Editing a minibinder against a copper-binding helical bundle

The starting design is a 67-residue minibinder whose two helices lie against a four-helix bundle copper-binding protein from Arthrobacter. All structures and binding outcomes here are computed predictions, not measurements.

The target sequence: MMTTHPRTEGTPAQNHSVLAAITALIECAQTCTSCVDACLAEDDLPHLVACIRRNRDCADLCRVTADTLTRRTLLNVMLLKQLLLACRTACNACAIECGKHDHPHCMICADVCTTAERALSDLLQAPSVTPHRGL

The starting binder: SKSFKELVEEAYEEAKENFKEDLAAVEEEAKKAGGKEGRKIMWKHHRAFLRYDFRKALQKALSRILN

The predicted pose of the binder on its target:
């Protein structure tokens, strides 16, 4: 019977949490991208400039963070933690800004960004992303 | 090998294929409603597509590389 290899990837539970976070981030990025396009078509466009800015920032950070999370090789854990924190900040700012507007796309985007924010918070509390003093 | 971007794009296209018949019905409903109401219908279903069809396809694809 095979014993647990000390250098294998994370446990099934850790991989599930990372997978859930990646999918939430990509969903958020795609929603934010679509939301920008919808904002550009609205009659009240001048009132949506901040929303557009927040959506673009959020989409960019979600995509790079999700991509970074797929890497199995030794990742700079402190860099990853800072990226997760920055992404969570972008998601929070986007959710707050989108929540100010009554357009269906803004309301939906705010909800999706909030979900991504929660997924990032869960990852930040997971042992696999918490720095260890030994490395 | 396949980049992360390519993997995401393939999952999106798989989800679109799985949603194809539903999308046609949604587009017809939105076209009939027209205007702001039609856009609302499209966005409601776009969210559902991303949340259920795209997420499912993406999780399947990603589980292979995360084990």
């Amino acid at each position: 019977m095979m014993t647990t290899h000390p250098r294998t990837e994370g446990t099934p539970a850790q991989n599930h949490s990372v997978l859930a976070a990646i999918t939430a981030l990509i969903e958020c990025a795609q929603t934010c991208t679509s939301c920008v396009d919808a904002c550009l078509a609205e009659d009240d466009l001048p009132h949506l400039v901040a929303c557009i800015r927040r959506n673009r920032d959020c989409a960019d950070l979600c995509r790079v963070t999700a991509d970074t999370l797929t890497r199995r090789t030794l990742l700079n854990v402190m860099l990853l933690k800072q990226l997760l924190l920055a992404c969570r900040t972008a998601c929070n700012a986007c959710a707050i800004e989108c929540g100010k507007h009554d357009h269906p796309h803004c309301m939906i985007c705010a909800d999706v960004c909030t979900t991504a924010e929660r997924a990032l918070s869960d990852l930040l509390q997971a042992p696999s992303v918490t720095p260890h003093r030994g490395l | 090998s396949k980049s992360f971007k390519e993997l995401v794009e393939e999952a999106y296209e798989e989800a679109k294929e799985n949603f194809k018949e539903d999308l046609a019905a949604v587009e017809e409903e939105a076209k009939k409603a027209g205007g702001k109401e039609g856009r609302k219908i499209m966005w409601k279903h776009h969210r559902a597509f991303l949340r259920y069809d795209f997420r499912k396809a993406l999780q399947k694809a990603l589980s292979r590389i995360l084990n």

The binder's second helix supplies most of the contacts. Toward one end, its W43 rests against target S34, C35, A38, H105 and I108. Further along, binder L50, F54, L58 and L62 follow a target helix from T31 back to L19. From the first helix, binder F4 reaches target I22, I26, A66, D67 and T70. Each mutant is built on, and compared with, the best design so far, called the parent sequence.

Binder G38, in the second helix, has no lasting contact with the target. Is G38A tolerated without loss of predicted affinity? Yes, and predicted affinity even improves, so the edit is kept. The alanine makes no lasting contact either, but neighboring binder R39 gains a salt bridge to target E42. Alanine favors a helix more than glycine does, so it may steady this stretch and help position the arginine.

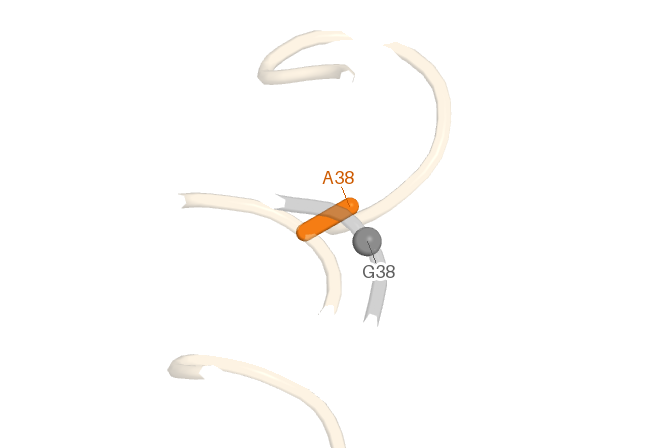
The G38A site, with no target residue near enough to draw; close-ups show the old side chain in gray, the new one in orange and target residues in blue. In every panel, a dashed line is a polar contact in that particular model; only those that persist from model to model count as bonds in the text.

Binder Q59, late in the second helix, lies against target L19 and T23. Is Q59Y a gain, a loss or neutral for predicted binding? A large loss, and the parent sequence stands. The mutant cannot be placed reliably on the target, so no contacts explain the result. The bulkier ring may be hard to accommodate in this version of the binder.

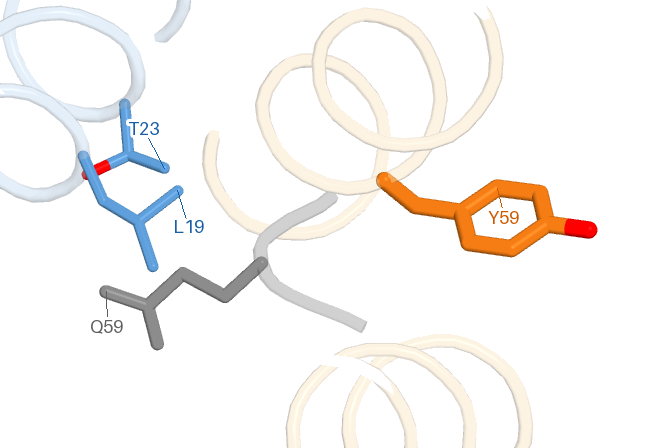
Q59Y with target L19 and T23.

Binder F54, in the second helix, presses on target I26. Would ordering F54T be expected to give me a better binder than I have now? No, a far worse one is predicted, and F54 stays. No convincing bound arrangement emerges. Threonine is small, polar and less suited to a helix, and probably cannot cover the isoleucine as the ring does.

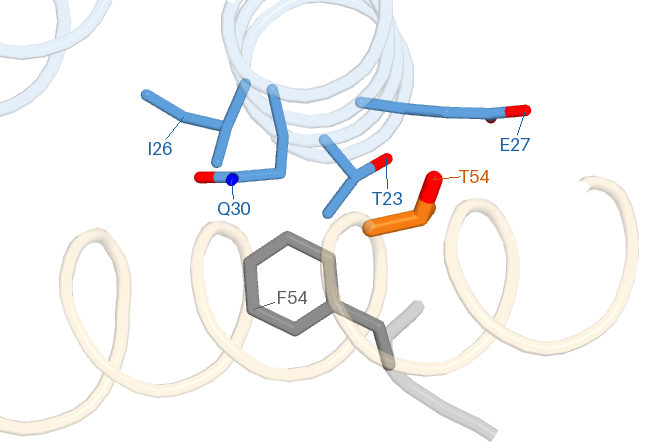
F54T with target T23, I26, E27 and Q30.

Binder V8 touches the same target I26 from the first helix. Is the interaction likely to be reinforced by V8L? No, it is predicted to weaken, so valine stays. Leucine still reaches I26, while binder I65 and L66 pick up contacts with target T70 and I22, respectively. These contacts do not explain the decline, though the longer side chain may fit less comfortably.

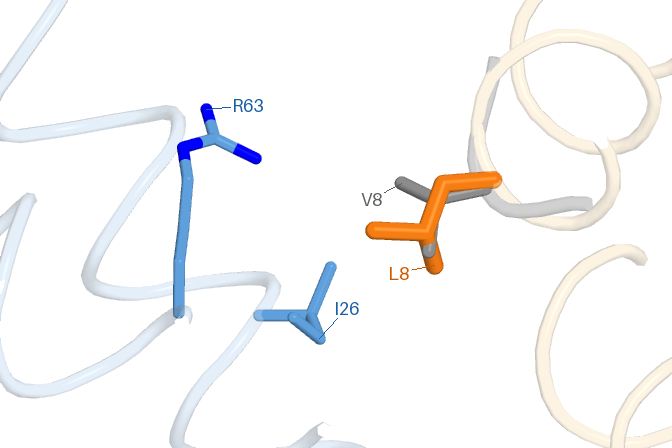
V8L with target I26 and R63.

Binder F4 nestles among target I22, I26, A66, D67 and T70, while R51, on the binder's second helix, touches target E27. Is F4Y+R51E tolerated without loss of predicted affinity? No, predicted affinity falls, and neither edit is kept. The mutant's position on the target is uncertain. Tyrosine may bury a hydroxyl in a largely nonpolar spot, and glutamate may repel E27, but either edit could be responsible.

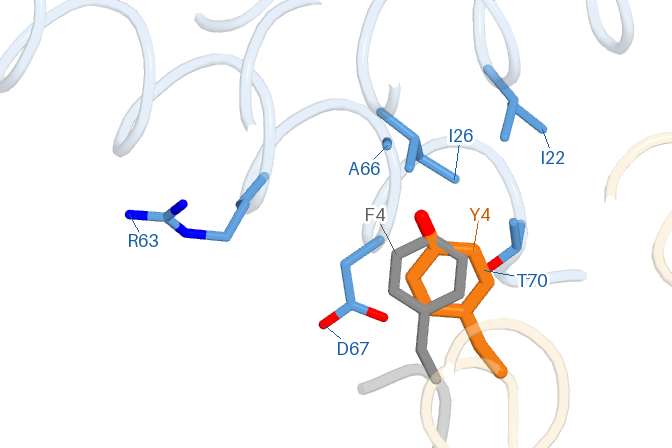
F4Y with target I22, I26, R63, A66, D67 and T70.

Binder H46, in the second helix, forms a hydrogen bond with target S34. Does H46Y count as a gain, a loss or neutral for modeled binding? A gain, and it joins the parent sequence. Tyrosine keeps the bond to S34, rests against that serine and adds a hydrogen bond to target Q30. Its longer reach and hydroxyl tip plausibly suit this polar patch.

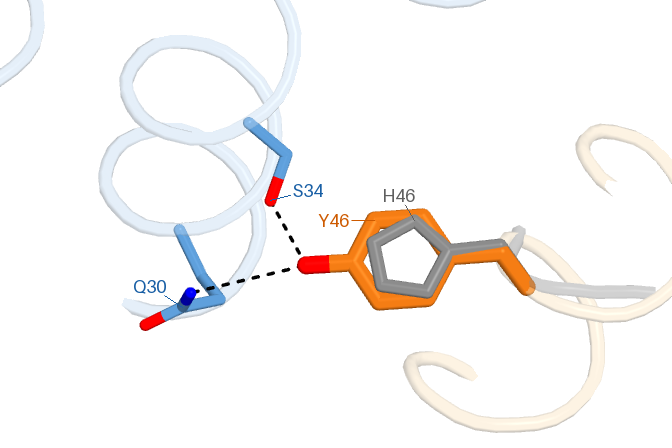
H46Y with target Q30 and S34.

Binder I65, near the end of the second helix, has no consistent target contact in the current parent sequence. Would I65M give me a better predicted binder? No, a roughly equivalent one, so isoleucine stays. The flexible methionine reaches target T70, but this contact at the edge of the interface seems to add little.

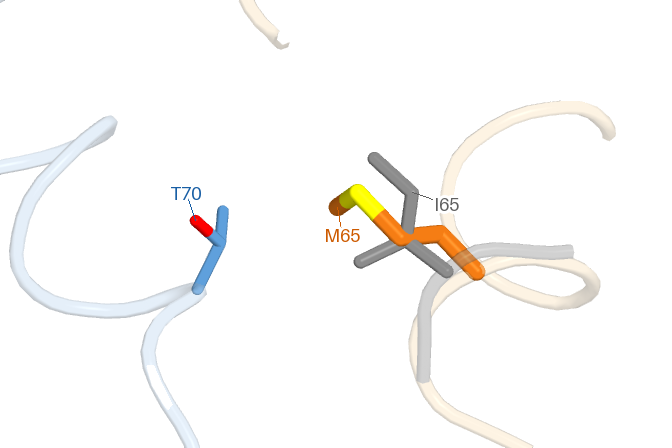
I65M with target T70.

Binder W43 spans target S34, C35 and A38 on one helix and H105 and I108 on another. Is W43Y likely to strengthen the interaction? No, the prediction is that it badly undermines it, and tryptophan stays. The mutant has no dependable placement. Tyrosine is also aromatic, but its single ring probably cannot fill the space that tryptophan covers between the target helices.

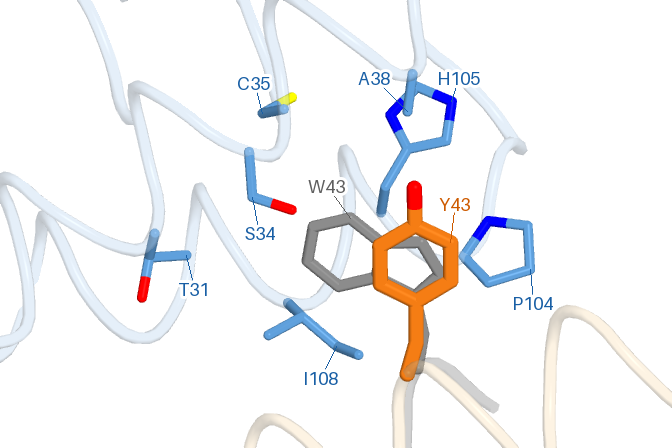
W43Y with target T31, S34, C35, A38, P104, H105 and I108.

On the binder's second helix, R55 lies against target T23, and L66 only grazes target L19, T70 and R72. Can R55E+L66A be made without losing predicted affinity? No, the loss is large, and both edits are dropped. E55 still touches T23 but sits near the like charge of target E27, and binder A66 contacts L19. Binder R47 gains target V112, while binder L50 loses target T31. Charge repulsion is a plausible cause, although shortening L66 may contribute.

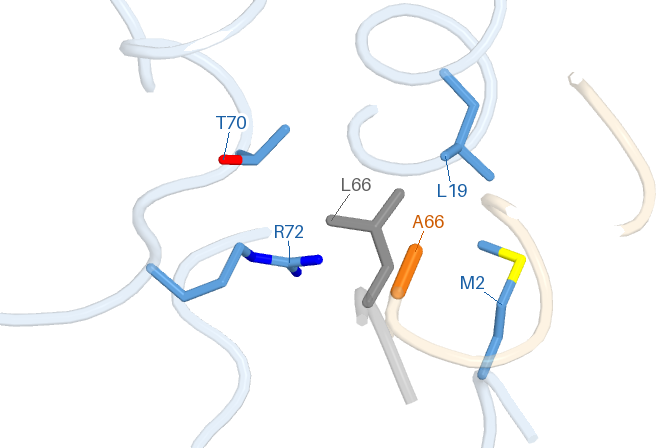
L66A with target M2, L19, T70 and R72.

Along the same helix, binder L50 covers target Q30 and T31, and binder L58 meets target I26. Is L50F+L58M a predicted gain, loss or neutral change? A large loss, so both leucines remain. No reliable complex is available to inspect. Phenylalanine might crowd the target helix, or methionine might fit I26 less snugly, and the pair does not separate these possibilities.

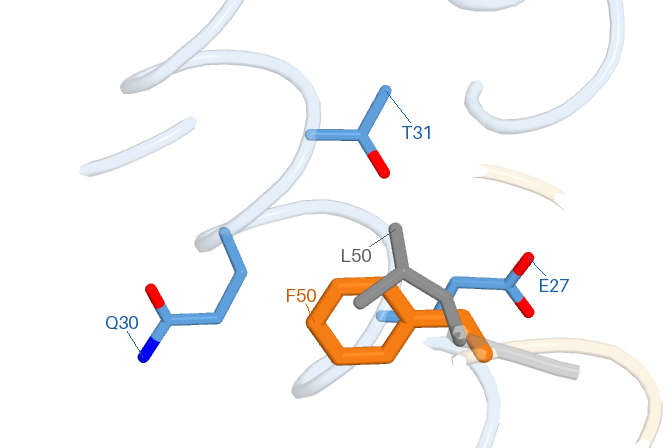
L50F with target E27, Q30 and T31.

Neither binder A57, in the second helix, nor N67, at the binder's tail, keeps contact with the target. Would ordering A57V+N67S be expected to give me a better binder? Yes, a better one is predicted, and both edits are carried forward. The new residues also lack lasting contacts, but binder Q59 gains a hydrogen bond to target T23, and binder L66 settles against target I22. The effect may be an indirect adjustment of the helix end, and neither edit can be credited alone.

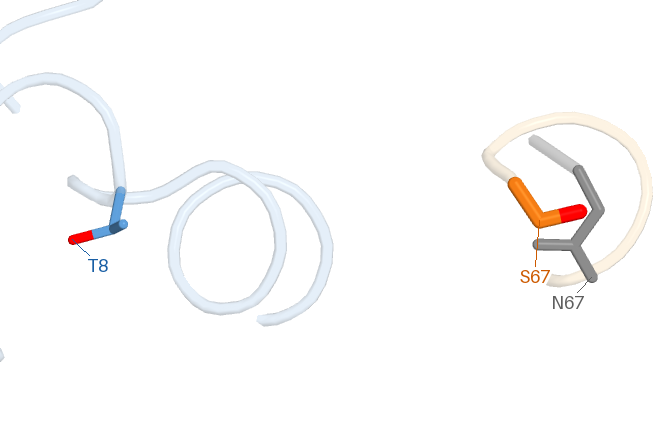
N67S with target T8.

Binder Y46 now leans on target S34 and hydrogen-bonds to it. Is the interaction likely to be reinforced by Y46T? No, it is predicted to be much weaker, and tyrosine stays. Threonine makes no sustained target contact, probably because it is too short. Binder R47 and Q59 also lose packing against target D111 and L19, respectively, although binder L66 gains target R72.

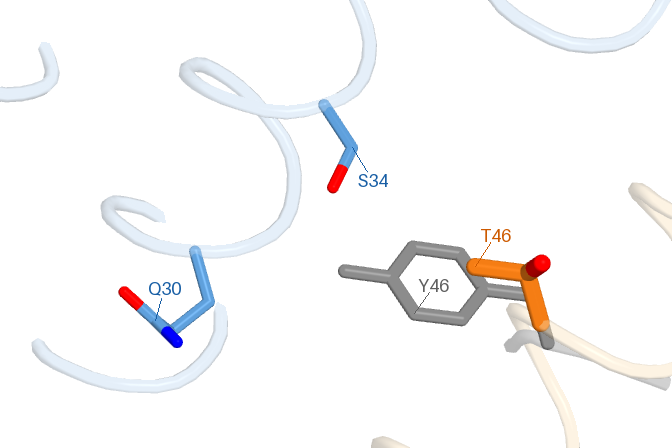
Y46T with target Q30 and S34.

Binder V8 touches target I26, and binder R39 forms the salt bridge with target E42. Does predicted affinity survive V8E+R39Y? No, it drops sharply, and the parent sequence is unchanged. Where the mutant would sit is unclear. Glutamate would put a charge beside a hydrophobic side chain, and tyrosine cannot supply the salt bridge, so either or both could be at fault.

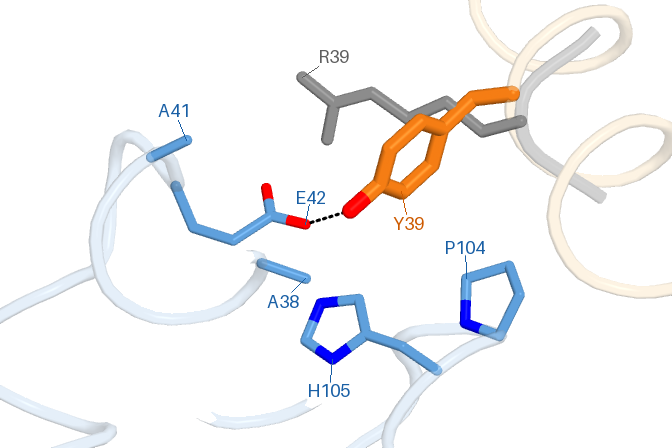
R39Y with target A38, A41, E42, P104 and H105.

In the current parent sequence, binder R55 contacts target T23 and forms a salt bridge with target E27. Is R55Q a gain, a loss or neutral for predicted binding? About neutral, so arginine stays. Glutamine touches T23 and hydrogen-bonds to it, while binder R51 takes up a salt bridge with E27. That handover may explain why losing the charge costs so little.

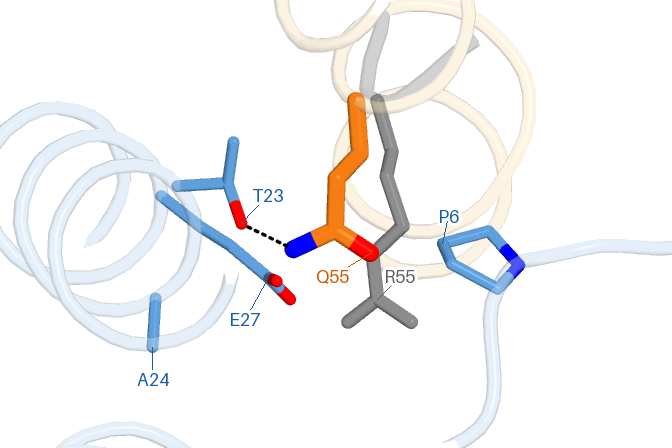
R55Q with target P6, T23, A24 and E27.

Binder Q59 still lies against target L19 and T23, now with a hydrogen bond to T23. Would Q59Y on this parent sequence give me a better predicted binder? Yes, and the edit is kept. The ring lies across target H16, L19 and T23 and hydrogen-bonds to H16. Binder R55 gains a hydrogen bond to T23 and contact with target A24, binder R51 meets target E27, and binder L66 leaves target I22. The same edit fared far worse before H46Y and A57V+N67S were present. Those edits may seat the binder so that the ring fits, though which of them matters is unknown.

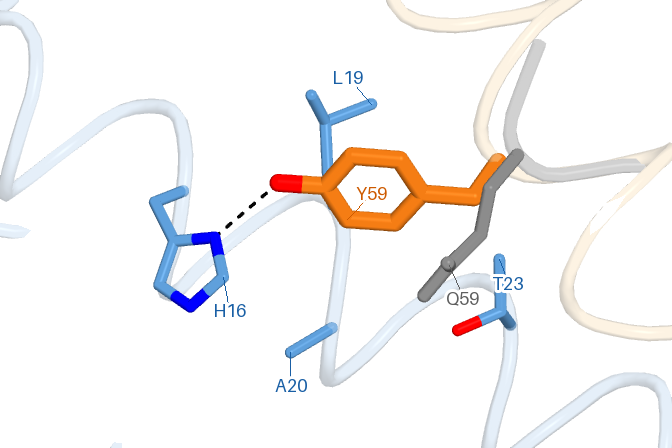
Q59Y with target H16, L19, A20 and T23.

Binder F54 continues to press on target I26. Is F54T likely to reinforce the interaction in this background? No, predicted binding is again far worse, and phenylalanine stays. As before, the mutant finds no trustworthy placement. Similar losses in two backgrounds suggest that the ring is important for covering I26, supporting the binder's own fold, or both.

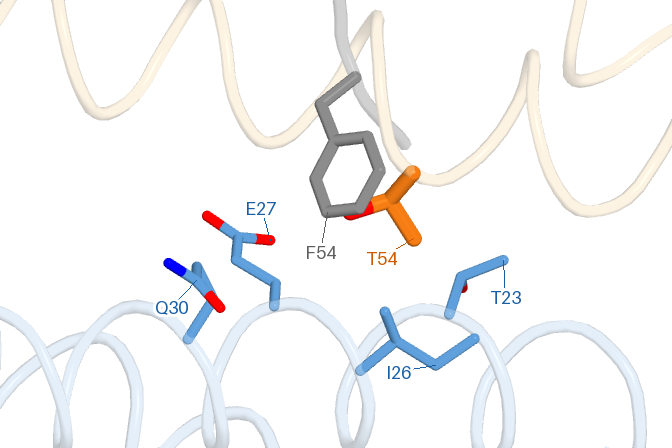
F54T with target T23, I26, E27 and Q30.

The best design overall carries G38A+H46Y+A57V+Q59Y+N67S. It is predicted to bind far better than the starting design, and its interface is modeled with confidence.

Its sequence: SKSFKELVEEAYEEAKENFKEDLAAVEEEAKKAGGKEARKIMWKHYRAFLRYDFRKVLYKALSRILS

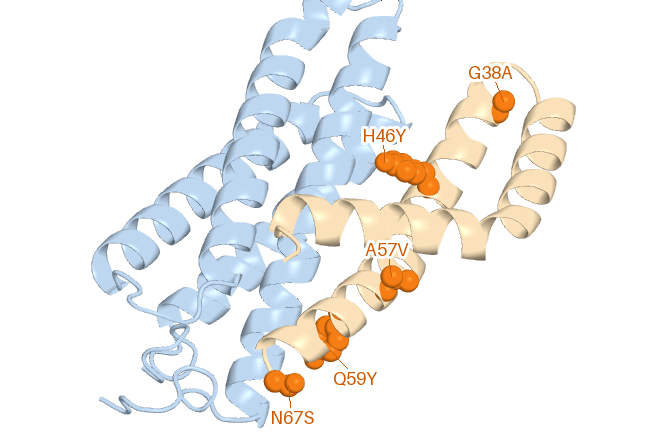
The whole final complex, with the target in pale blue, the binder in pale orange and side chains that differ from the start as orange spheres.

For this target, the predictions favor a closely fitted hydrophobic strip, with binder F4, V8, F54, L58 and L62 over target I22 and I26, and binder L50 over target Q30 and T31. They also favor large aromatics on either side: tryptophan at binder position 43 to span the target helices, tyrosine at 46 to bond with target S34 and, once the other retained edits are present, tyrosine at 59 to reach target H16. Binder arginines 39, 47, 51 and 55 pair with the target's acidic E42, D111 and E27, although glutamine serves about equally well at 55. Away from the interface, alanine at binder position 38 and the A57V+N67S pair appear to help indirectly.

The predictions argue against the smaller replacements tried at binder positions 43, 46 and 54, and against lengthening V8 to leucine. Glutamate near target E27 or I26 and a bulkier residue at binder position 50 also look risky, though each appears only alongside another edit.